The target is the toxin HicA from Eubacteriales, and the sequence used may be one domain of it. The structures and binding outcomes below are all computed; none has been measured. Residues are numbered sequentially along each chain as shown, not by an antibody scheme.

Target, HicA: MSTFIKFLLRLCRGPISNDISFDDMSRFLKSIGCSMRKKSGGSHRHFKHPDYEKTITLMENTAIRRYQINDVRELLEHLDMCPEEEE

Starting binder, a nanobody: QVQLQESGGGLVQAGGSLRLSCAASGNILFIYDMGWYRQAPGKEREFVAGIKFSGRADYADSVKGRFTISRDNAKNTVYLQMNSLKPEDTAVYYCAVRALLESNLGKWTDYWGQGTQVTVSS

Co-folded model of the target and the binder:
């Protein structure tokens, strides 16, 4: 199983972890088609996917927080990229 | 580059069944959509069935209840089980995938198979 698929599956249904870096998440979001914008106001980075209305906001140089992982998970579910959960 | 290898077409009597397969190979990072389209002589190519990585499937109305699409994400392979076949199902069936390649990050590209003939005799 590729590193990309392993990372995707972690985001879709894995335990929420505090070891996902901004760089790893940024690279992943860009690889699936998000564009990143920096607006005034410090370390905020805004990720926009053309097929999704909401913007994903991350903070550069900090660990990715739980609510941000949930925001990415919602994007992935909207794109039908997450497998159905197994029980 | 992506190669799509289709198989399972052929000649079958009305009411019969066929199972199509299509394996995708190459430097593929992720396959978002896999599916089947068909084109009968003198007609435009039409959507038959599609399935996302999630397993969510969609069908053309003309095949609902008779055809079942599935995918094996570990093998990058899509299947179309065609039951209760009718002469109107006669067509060349094309496999299609929408994939992300390692060499083209951020850009989803459509790839098409060469097609496999399905002929349903009455």
């Amino acid at each position: 199983m590729s590193t990309f698929i392993k990372f995707l599956l972690r985001l879709c249904r894995g335990p929420i972890s505090n070891d996902i870096s901004f760089d790893d998440m940024s690279r992943f979001l860009k690889s699936i088609g998000c564009s990143m914008r920096k607006k005034s106001g410090g370390s905020h980075r805004h990720f926009k996917h053309p097929d999704y209305e909401k913007t994903i906001t991350l903070m550069e140089n900090t660990a990715i927080r739980r609510y941000q992982i949930n925001d990415v998970r919602e994007l992935l579910e909207h794109l039908d990229m997450c497998p159905e959960e197994e029980e | 580059q992506v190669q799509l290898q289709e198989s399972g077409g052929g000649l079958v009597q009305a009411g019969g069944s066929l199972r199509l397969s299509c394996a995708a190979s190459g430097n593929i990072l992720f396959i978002y959509d896999m599916g089947w389209y068909r084109q009968a002589p003198g007609k435009e190519r039409e959507f038959v069935a599609g399935i996302k990585f999630s397993g969510r499937a969609d069908y053309a109305d003309s095949v609902k209840g008779r055809f079942t699409i599935s995918r094996d994400n570990a093998k990058n392979t899509v299947y179309l089980q065609m039951n209760s076949l009718k002469p109107e199902d006669t067509a060349v069936y094309y496999c299609a995938v929408r994939a992300l390649l390692e060499s083209n990050l951020g850009k989803w590209t459509d790839y098409w198979g060469q097609g496999t003939q399905v002929t349903v005799s009455s």

## Arg56→Lys with Leu100→His

Arg56 sits in CDR2 and Leu100 in CDR3. The double mutant, compared with the starting nanobody, is predicted to reduce affinity for the target, so the start remains the working design. There, Arg56 forms a salt bridge with the target's Asp80 and Leu100 rests against its Phe4. The mutant's modelled placement is too uncertain to show what replaces them. Histidine is more polar than leucine, which may suit Phe4 less well, but the two changes cannot be separated.

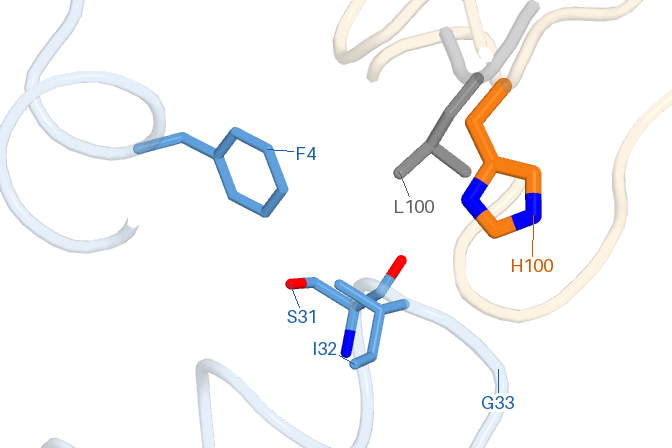
Leu100→His, with the old side chain in gray, the new one in orange and the target's Phe4, Ser31, Ile32 and Gly33 in blue. Only one of the repeated predictions is pictured each time, with dashes for its possible hydrogen bonds; the text follows the consensus of the predictions, so the two can differ.

## Gly106→Thr

Predicted affinity class for this CDR3 change: compromised. The working design is kept. Gly106 has no side chain, and its backbone hydrogen-bonds to the backbone of the target's Ser31. With threonine, the model offers no placement firm enough to say whether that bond survives. The likely problem is bulk, since even a modest side chain needs room that glycine leaves free.

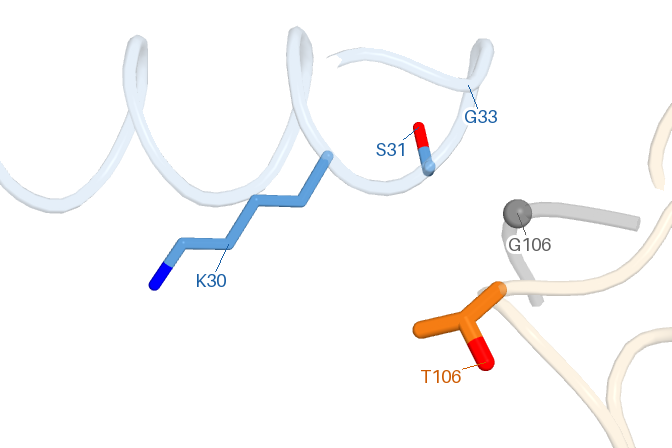
Gly106→Thr beside the target's Lys30, Ser31 and Gly33.

## Leu29→Arg with Tyr32→Val

Both residues are in CDR1. By the model's reckoning, this mutant is about as good a binder as the working design, which stays in place. Arg29 still lies against the target's Phe4, as Leu29 does. Tyr32 packs against Leu79 and Met81 and its side chain hydrogen-bonds to the backbone of Leu79; Val32 keeps only faint contact with those two residues. The smaller side chain presumably cannot fill the same space, yet the pair shows no clear predicted cost.

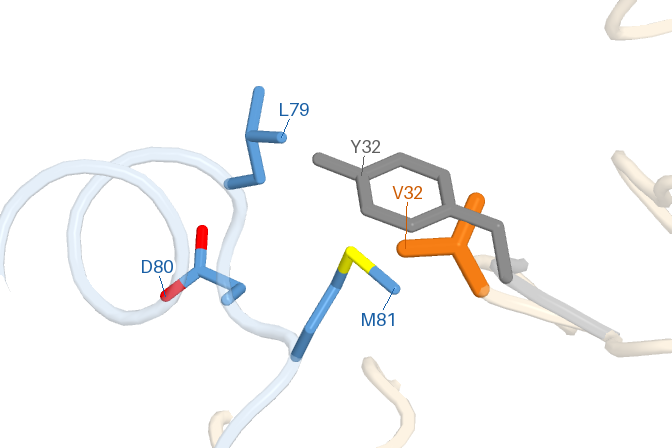
Tyr32→Val near the target's Leu79, Asp80 and Met81.

## Gly106→Leu

Due to this change, the predicted interaction is undermined, and the working design carries on with glycine. The position is the one that pairs backbone to backbone with the target's Ser31. Leucine's placement is not reliable enough to read new contacts from. As with threonine, added size is the simplest explanation; here the side chain is greasy rather than partly polar, and the predicted result is again a loss.

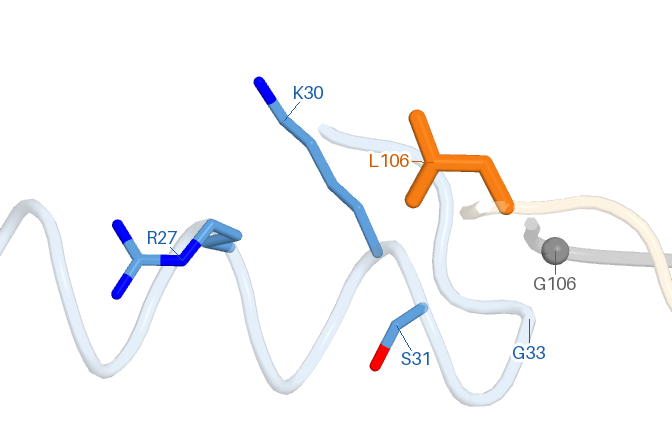
Gly106→Leu beside the target's Arg27, Lys30, Ser31 and Gly33.

## Tyr32→Trp with Ser54→Asp

This CDR1 and CDR2 pair is likely a setback by prediction, and the working design is unchanged. Tyr32 contacts Leu79 and Met81, while Ser54 makes two hydrogen bonds to the backbone of the target's Asp80, one from its own backbone and one from its side chain. The mutant's pose is too doubtful to trace either region. Asp54 would bring a second negative charge close to Asp80, a plausible source of repulsion, though Trp32 may contribute too.

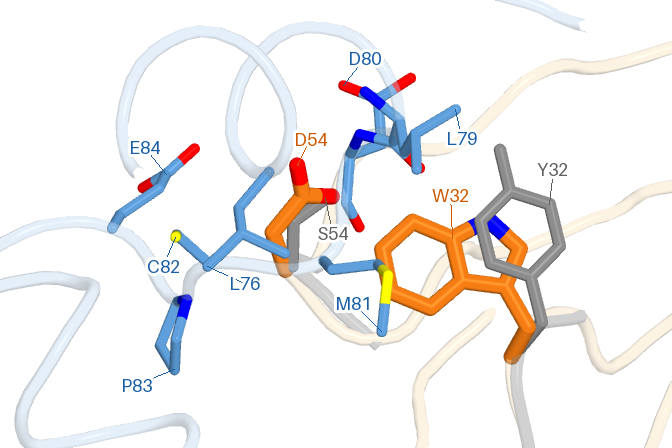
Tyr32→Trp and Ser54→Asp, laid onto the earlier design's pose, near the target's Leu76, Leu79, Asp80, Met81, Cys82, Pro83 and Glu84.

## Leu29→Arg with Phe53→Ala

With these changes in CDR1 and CDR2, binding is expected to decrease relative to the working design, which is retained. Phe53 covers a greasy patch of the target formed by Ile5, Leu8, Met81 and Pro83. The mutant has no dependable pose, but alanine is far too small to cover as much. Arg29 cost nothing evident when paired with Val32, so the loss of Phe53 is the likelier culprit, though not a proven one.

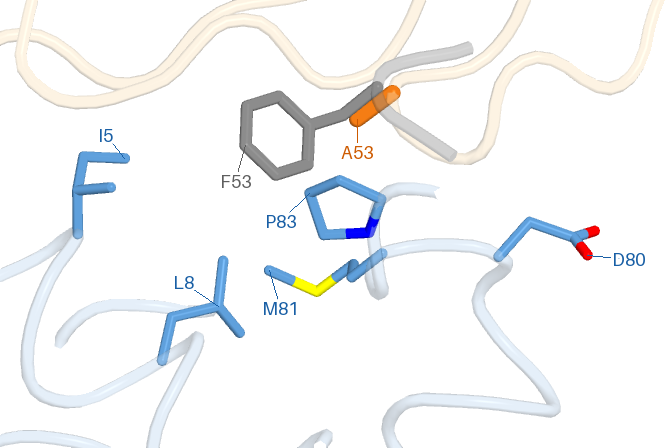
Phe53→Ala near the target's Ile5, Leu8, Asp80, Met81 and Pro83.

## Tyr32→Gln

This single CDR1 change, compared with the working design, is predicted to enhance affinity for the target, and Gln32 is carried forward. The glutamine side chain keeps the hydrogen bond to the backbone of Leu79 but gives up the packing on Leu79 and Met81. Nearby, Phe30 loses its contact with Ile5. The contact list is therefore shorter, and does not itself explain the gain; it suggests only that the aromatic ring is dispensable here.

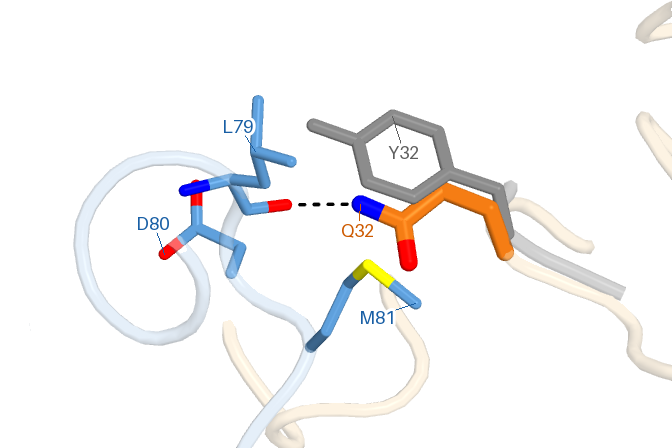
Tyr32→Gln near the target's Leu79, Asp80 and Met81.

## Glu102→Tyr with Ser103→Asp

Predicted affinity class for this CDR3 pair: essentially unaltered. The working design, with Gln32, stays. Neither Glu102 nor Ser103 has a steady contact with the target. Tyr102 only grazes Ser2, and Asp103 still reaches nothing consistently, while Phe30 regains Ile5. Residues this loosely engaged probably have little influence on binding, whatever their chemistry.

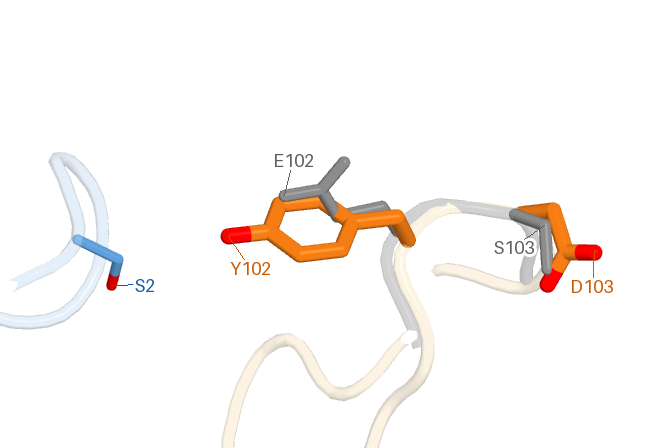
Glu102→Tyr and Ser103→Asp near the target's Ser2.

## Ser54→Gly

By the model's reckoning, this CDR2 mutant is a weaker binder than the working design, so Ser54 stays. Serine's packing and both of its hydrogen bonds to Asp80 disappear, leaving Gly54 with glancing contact to Cys82, Pro83 and Glu84. Phe30 touches Ile5 again, evidently without making up the difference. Glycine has no hydroxyl to offer, which probably accounts for part of the predicted loss.

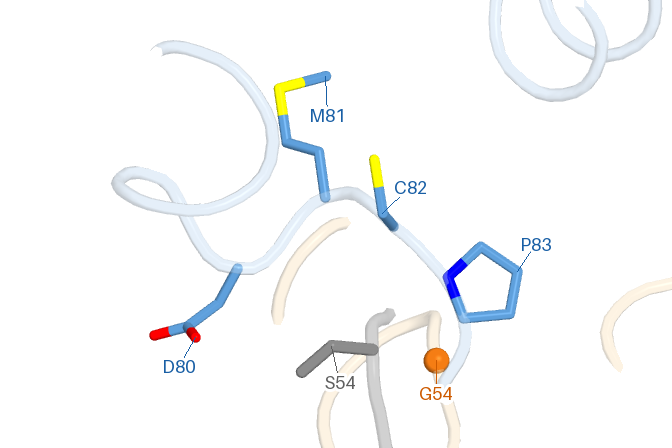
Ser54→Gly near the target's Asp80, Met81, Cys82 and Pro83.

## Phe30→Tyr with Arg56→Tyr

Due to this CDR1 and CDR2 pair, the predicted interaction is badly undermined, and the working design is kept. Tyr30 holds Phe30's contacts with Phe4, Leu8 and Met81 and adds Ile5. Tyr56, by contrast, has no steady contact, so the salt bridge to Asp80 is gone. Phe53 also loses Leu8, and Trp108 loses Ile32. Losing the positive charge opposite Asp80 is a likely contributor, but the pair leaves Tyr30's share unknown.

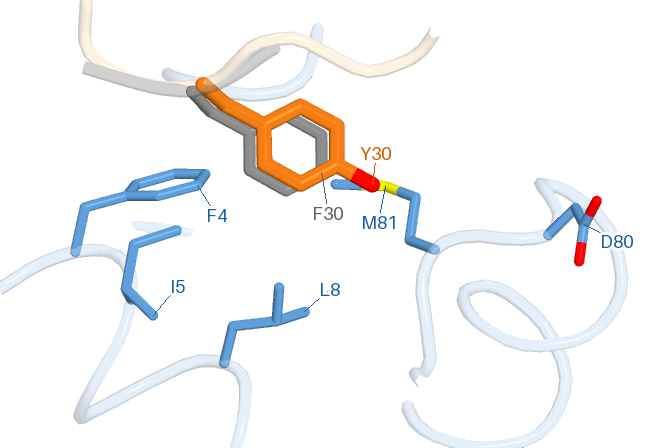
Phe30→Tyr near the target's Phe4, Ile5, Leu8, Asp80 and Met81.

## Leu29→Glu with Phe53→Tyr

This CDR1 and CDR2 pair is likely an improvement by prediction, and both changes enter the working design. Glu29 still lies against Phe4, and Tyr53 keeps Phe53's contacts with Leu8 and Pro83. Leu100 regains Phe4. Tyrosine preserves the aromatic ring while adding a polar hydroxyl, which seems compatible with this patch. The contacts barely differ, however, and do not show which change helps.

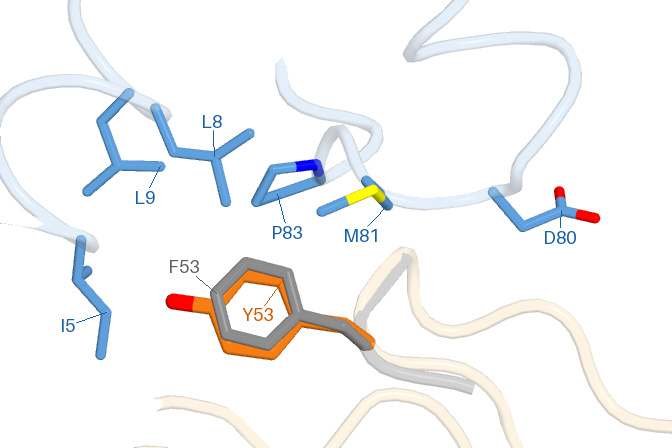
Phe53→Tyr near the target's Ile5, Leu8, Leu9, Asp80, Met81 and Pro83.

## Glu29→Ile with Gln32→Leu

With both CDR1 changes in place, binding is expected to increase relative to the working design, and Ile29 and Leu32 are carried forward. Ile29 packs on Phe4, as Glu29 does, but as an uncharged, greasy side chain it is probably the better match. Leu32 gives up the hydrogen bond to Leu79 and only brushes Leu79, Asp80 and Met81. How the gain divides between the two is unresolved.

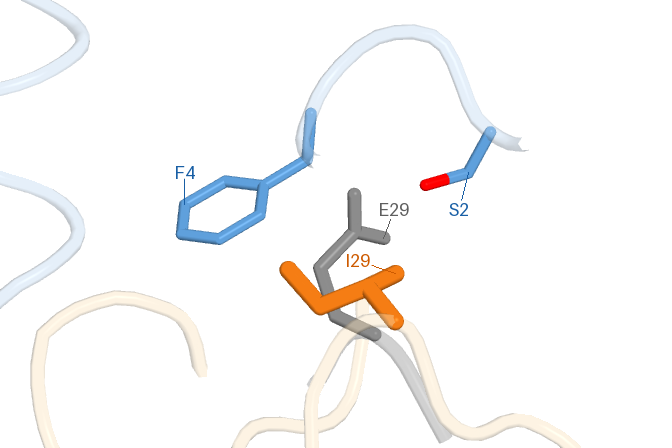
Glu29→Ile near the target's Ser2 and Phe4.

## Ile29→Leu with Leu32→Tyr

This pair, compared with the working design, is predicted to reduce affinity for the target sharply, so Ile29 and Leu32 stay. Tyr32 recovers its hydrogen bond to Leu79 and its packing on Leu79 and Met81. Leu29, however, makes only light contact with Ser2, Phe4 and Ile5. Phe30 gains Ile5, while Ser54 loses its side-chain hydrogen bond to Asp80 and Trp108 loses Met81. The tyrosine's richer contacts evidently do not pay for themselves, but the size of the drop is not explained by contacts alone.

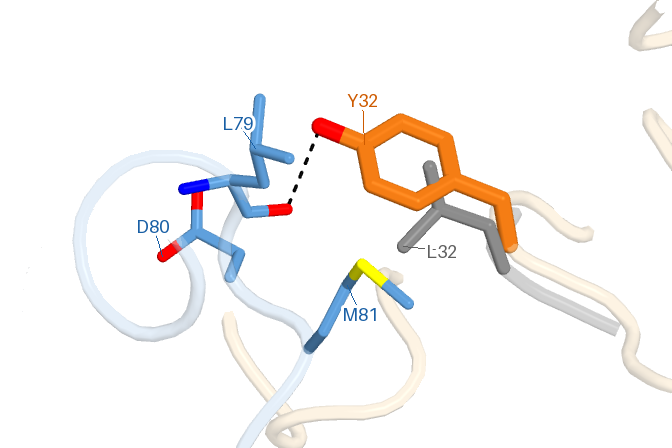
Leu32→Tyr near the target's Leu79, Asp80 and Met81.

## Ser54→Pro

Predicted affinity class for this CDR2 change: severely compromised. The working design keeps serine. All of Ser54's contacts with Asp80 vanish, the nanobody settles in a different pose, and Pro54 merely skims Glu86. Proline is rigid and lacks serine's hydroxyl, so it probably cannot reproduce the Asp80 contacts.

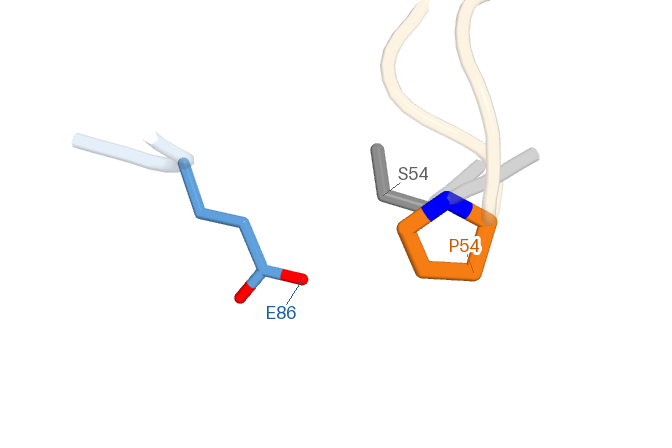
Ser54→Pro near the target's Glu86, with the old binder laid onto the new pose.

## Lys52→Tyr with Tyr53→Phe

By the model's reckoning, this CDR2 mutant is about as good a binder as the working design, which is left as it is. Tyr52 packs on Asp80, just as Lys52 does. Phe53 retains Leu8 and Pro83 but drops Met81. Both residues at position 53 are large and aromatic, which probably matters more than the hydroxyl.

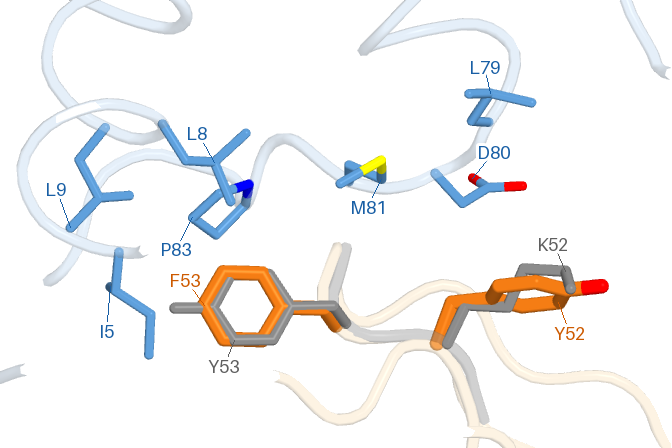
Tyr53→Phe and Lys52→Tyr near the target's Ile5, Leu8, Leu9, Leu79, Asp80, Met81 and Pro83.

## Arg56→Leu with Leu105→Phe

Due to this CDR2 and CDR3 pair, the predicted interaction is undermined, and the working design stands. Leu56 barely meets Asp80 and cannot form the salt bridge. Phe105 keeps Ser31 and adds Lys30, yet Ser54's side-chain hydrogen bond to Asp80 and Gly106's backbone bond to Ser31 are both lost. The missing charge at position 56 is a probable factor; the bulkier Phe105 may be another.

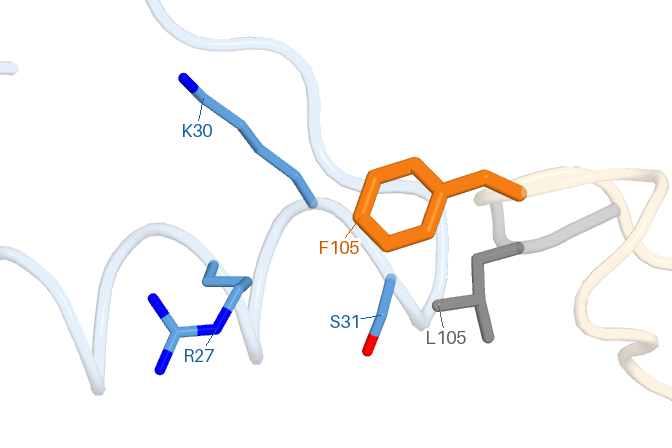
Leu105→Phe near the target's Arg27, Lys30 and Ser31.

## Lys52→Tyr with Leu105→Pro

This CDR2 and CDR3 pair is likely a wash by prediction, and the working design does not change. Tyr52 again packs on Asp80. Pro105 loses Leu105's contact with Ser31, Leu100 lets go of Phe4, and Phe30 picks up Ile5. Leu105's contact is probably a minor one, although an offsetting effect from Tyr52 cannot be excluded.

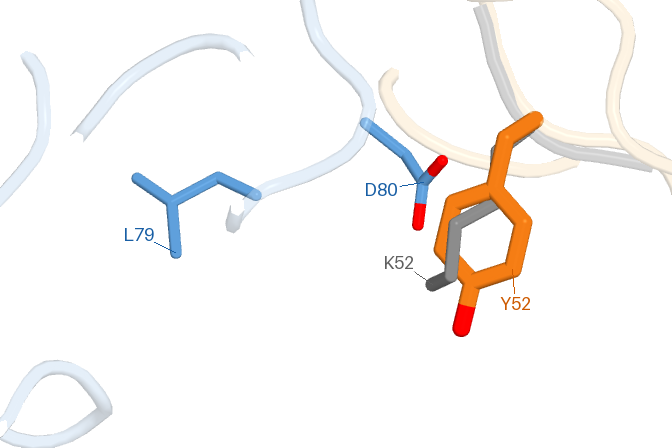
Lys52→Tyr near the target's Leu79 and Asp80.

## Lys52→Tyr with Ser103→Asp

With this pair, binding is expected to stay level with the working design, which is kept once more. Tyr52 takes over the packing on Asp80, and position 103 has no steady contact before or after. Tyrosine's broad side chain seems able to stand in for lysine here, despite the lost positive charge.

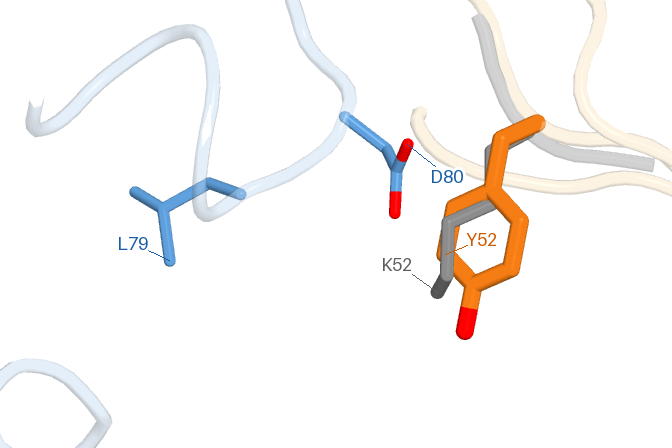
Lys52→Tyr near the target's Leu79 and Asp80.

## The final design

The best design is the one carrying Ile29, Leu32 and Tyr53 in place of the starting Leu29, Tyr32 and Phe53. It is predicted to bind far better than the start, with moderate confidence in its modelled interface.

Final binder: QVQLQESGGGLVQAGGSLRLSCAASGNIIFILDMGWYRQAPGKEREFVAGIKYSGRADYADSVKGRFTISRDNAKNTVYLQMNSLKPEDTAVYYCAVRALLESNLGKWTDYWGQGTQVTVSS

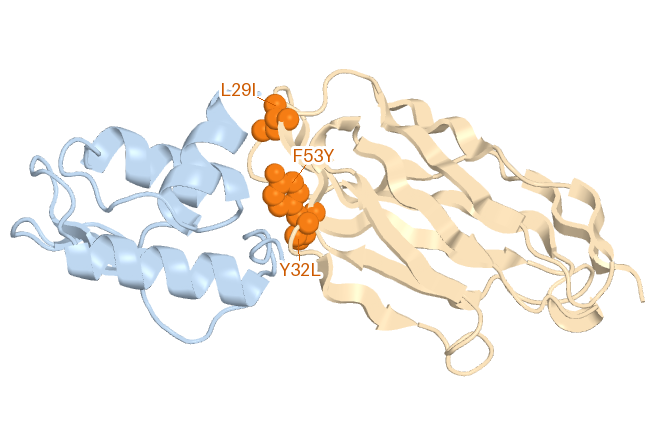
The whole final complex, with the target in pale blue, the binder in pale orange and the side chains that differ from the start as orange spheres.

## What this target wants from a binder

The predictions favor a polar anchor at the target's Asp80. Ser54 is the clearest part of it: glycine and proline each fail alone. Arg56 supplies a matching positive charge, and every mutant lacking it is predicted to be weaker, though always alongside a second change. Position 52 is more forgiving, accepting lysine or tyrosine.

Beside that anchor, the greasy patch around Leu8 and Pro83 favors a large aromatic residue at position 53. Tyrosine and phenylalanine both serve, while alanine appears too small. Phe30 covers neighboring ground, but its own importance is untested in isolation.

At position 29, facing Phe4, isoleucine belongs to the best combination. Arginine and glutamate are also tolerated in some pairs, so the preference is tentative. Position 32 does not need an aromatic ring: glutamine alone improves on tyrosine, and leucine does well alongside Ile29. More contacts there do not mean better predicted binding.

In CDR3, Gly106 is best left alone, since both larger residues tried are predicted to weaken binding. Leu100 and Trp108 add greasy contacts with Phe4 and Ile32, but histidine at 100 was tried only in a pair and Trp108 was never changed. Positions 102, 103 and 105 look more permissive, with some doubt about a bulky residue at 105. Above all, the predictions advise against disturbing Ser54, removing the charge at Arg56 or adding bulk at Gly106.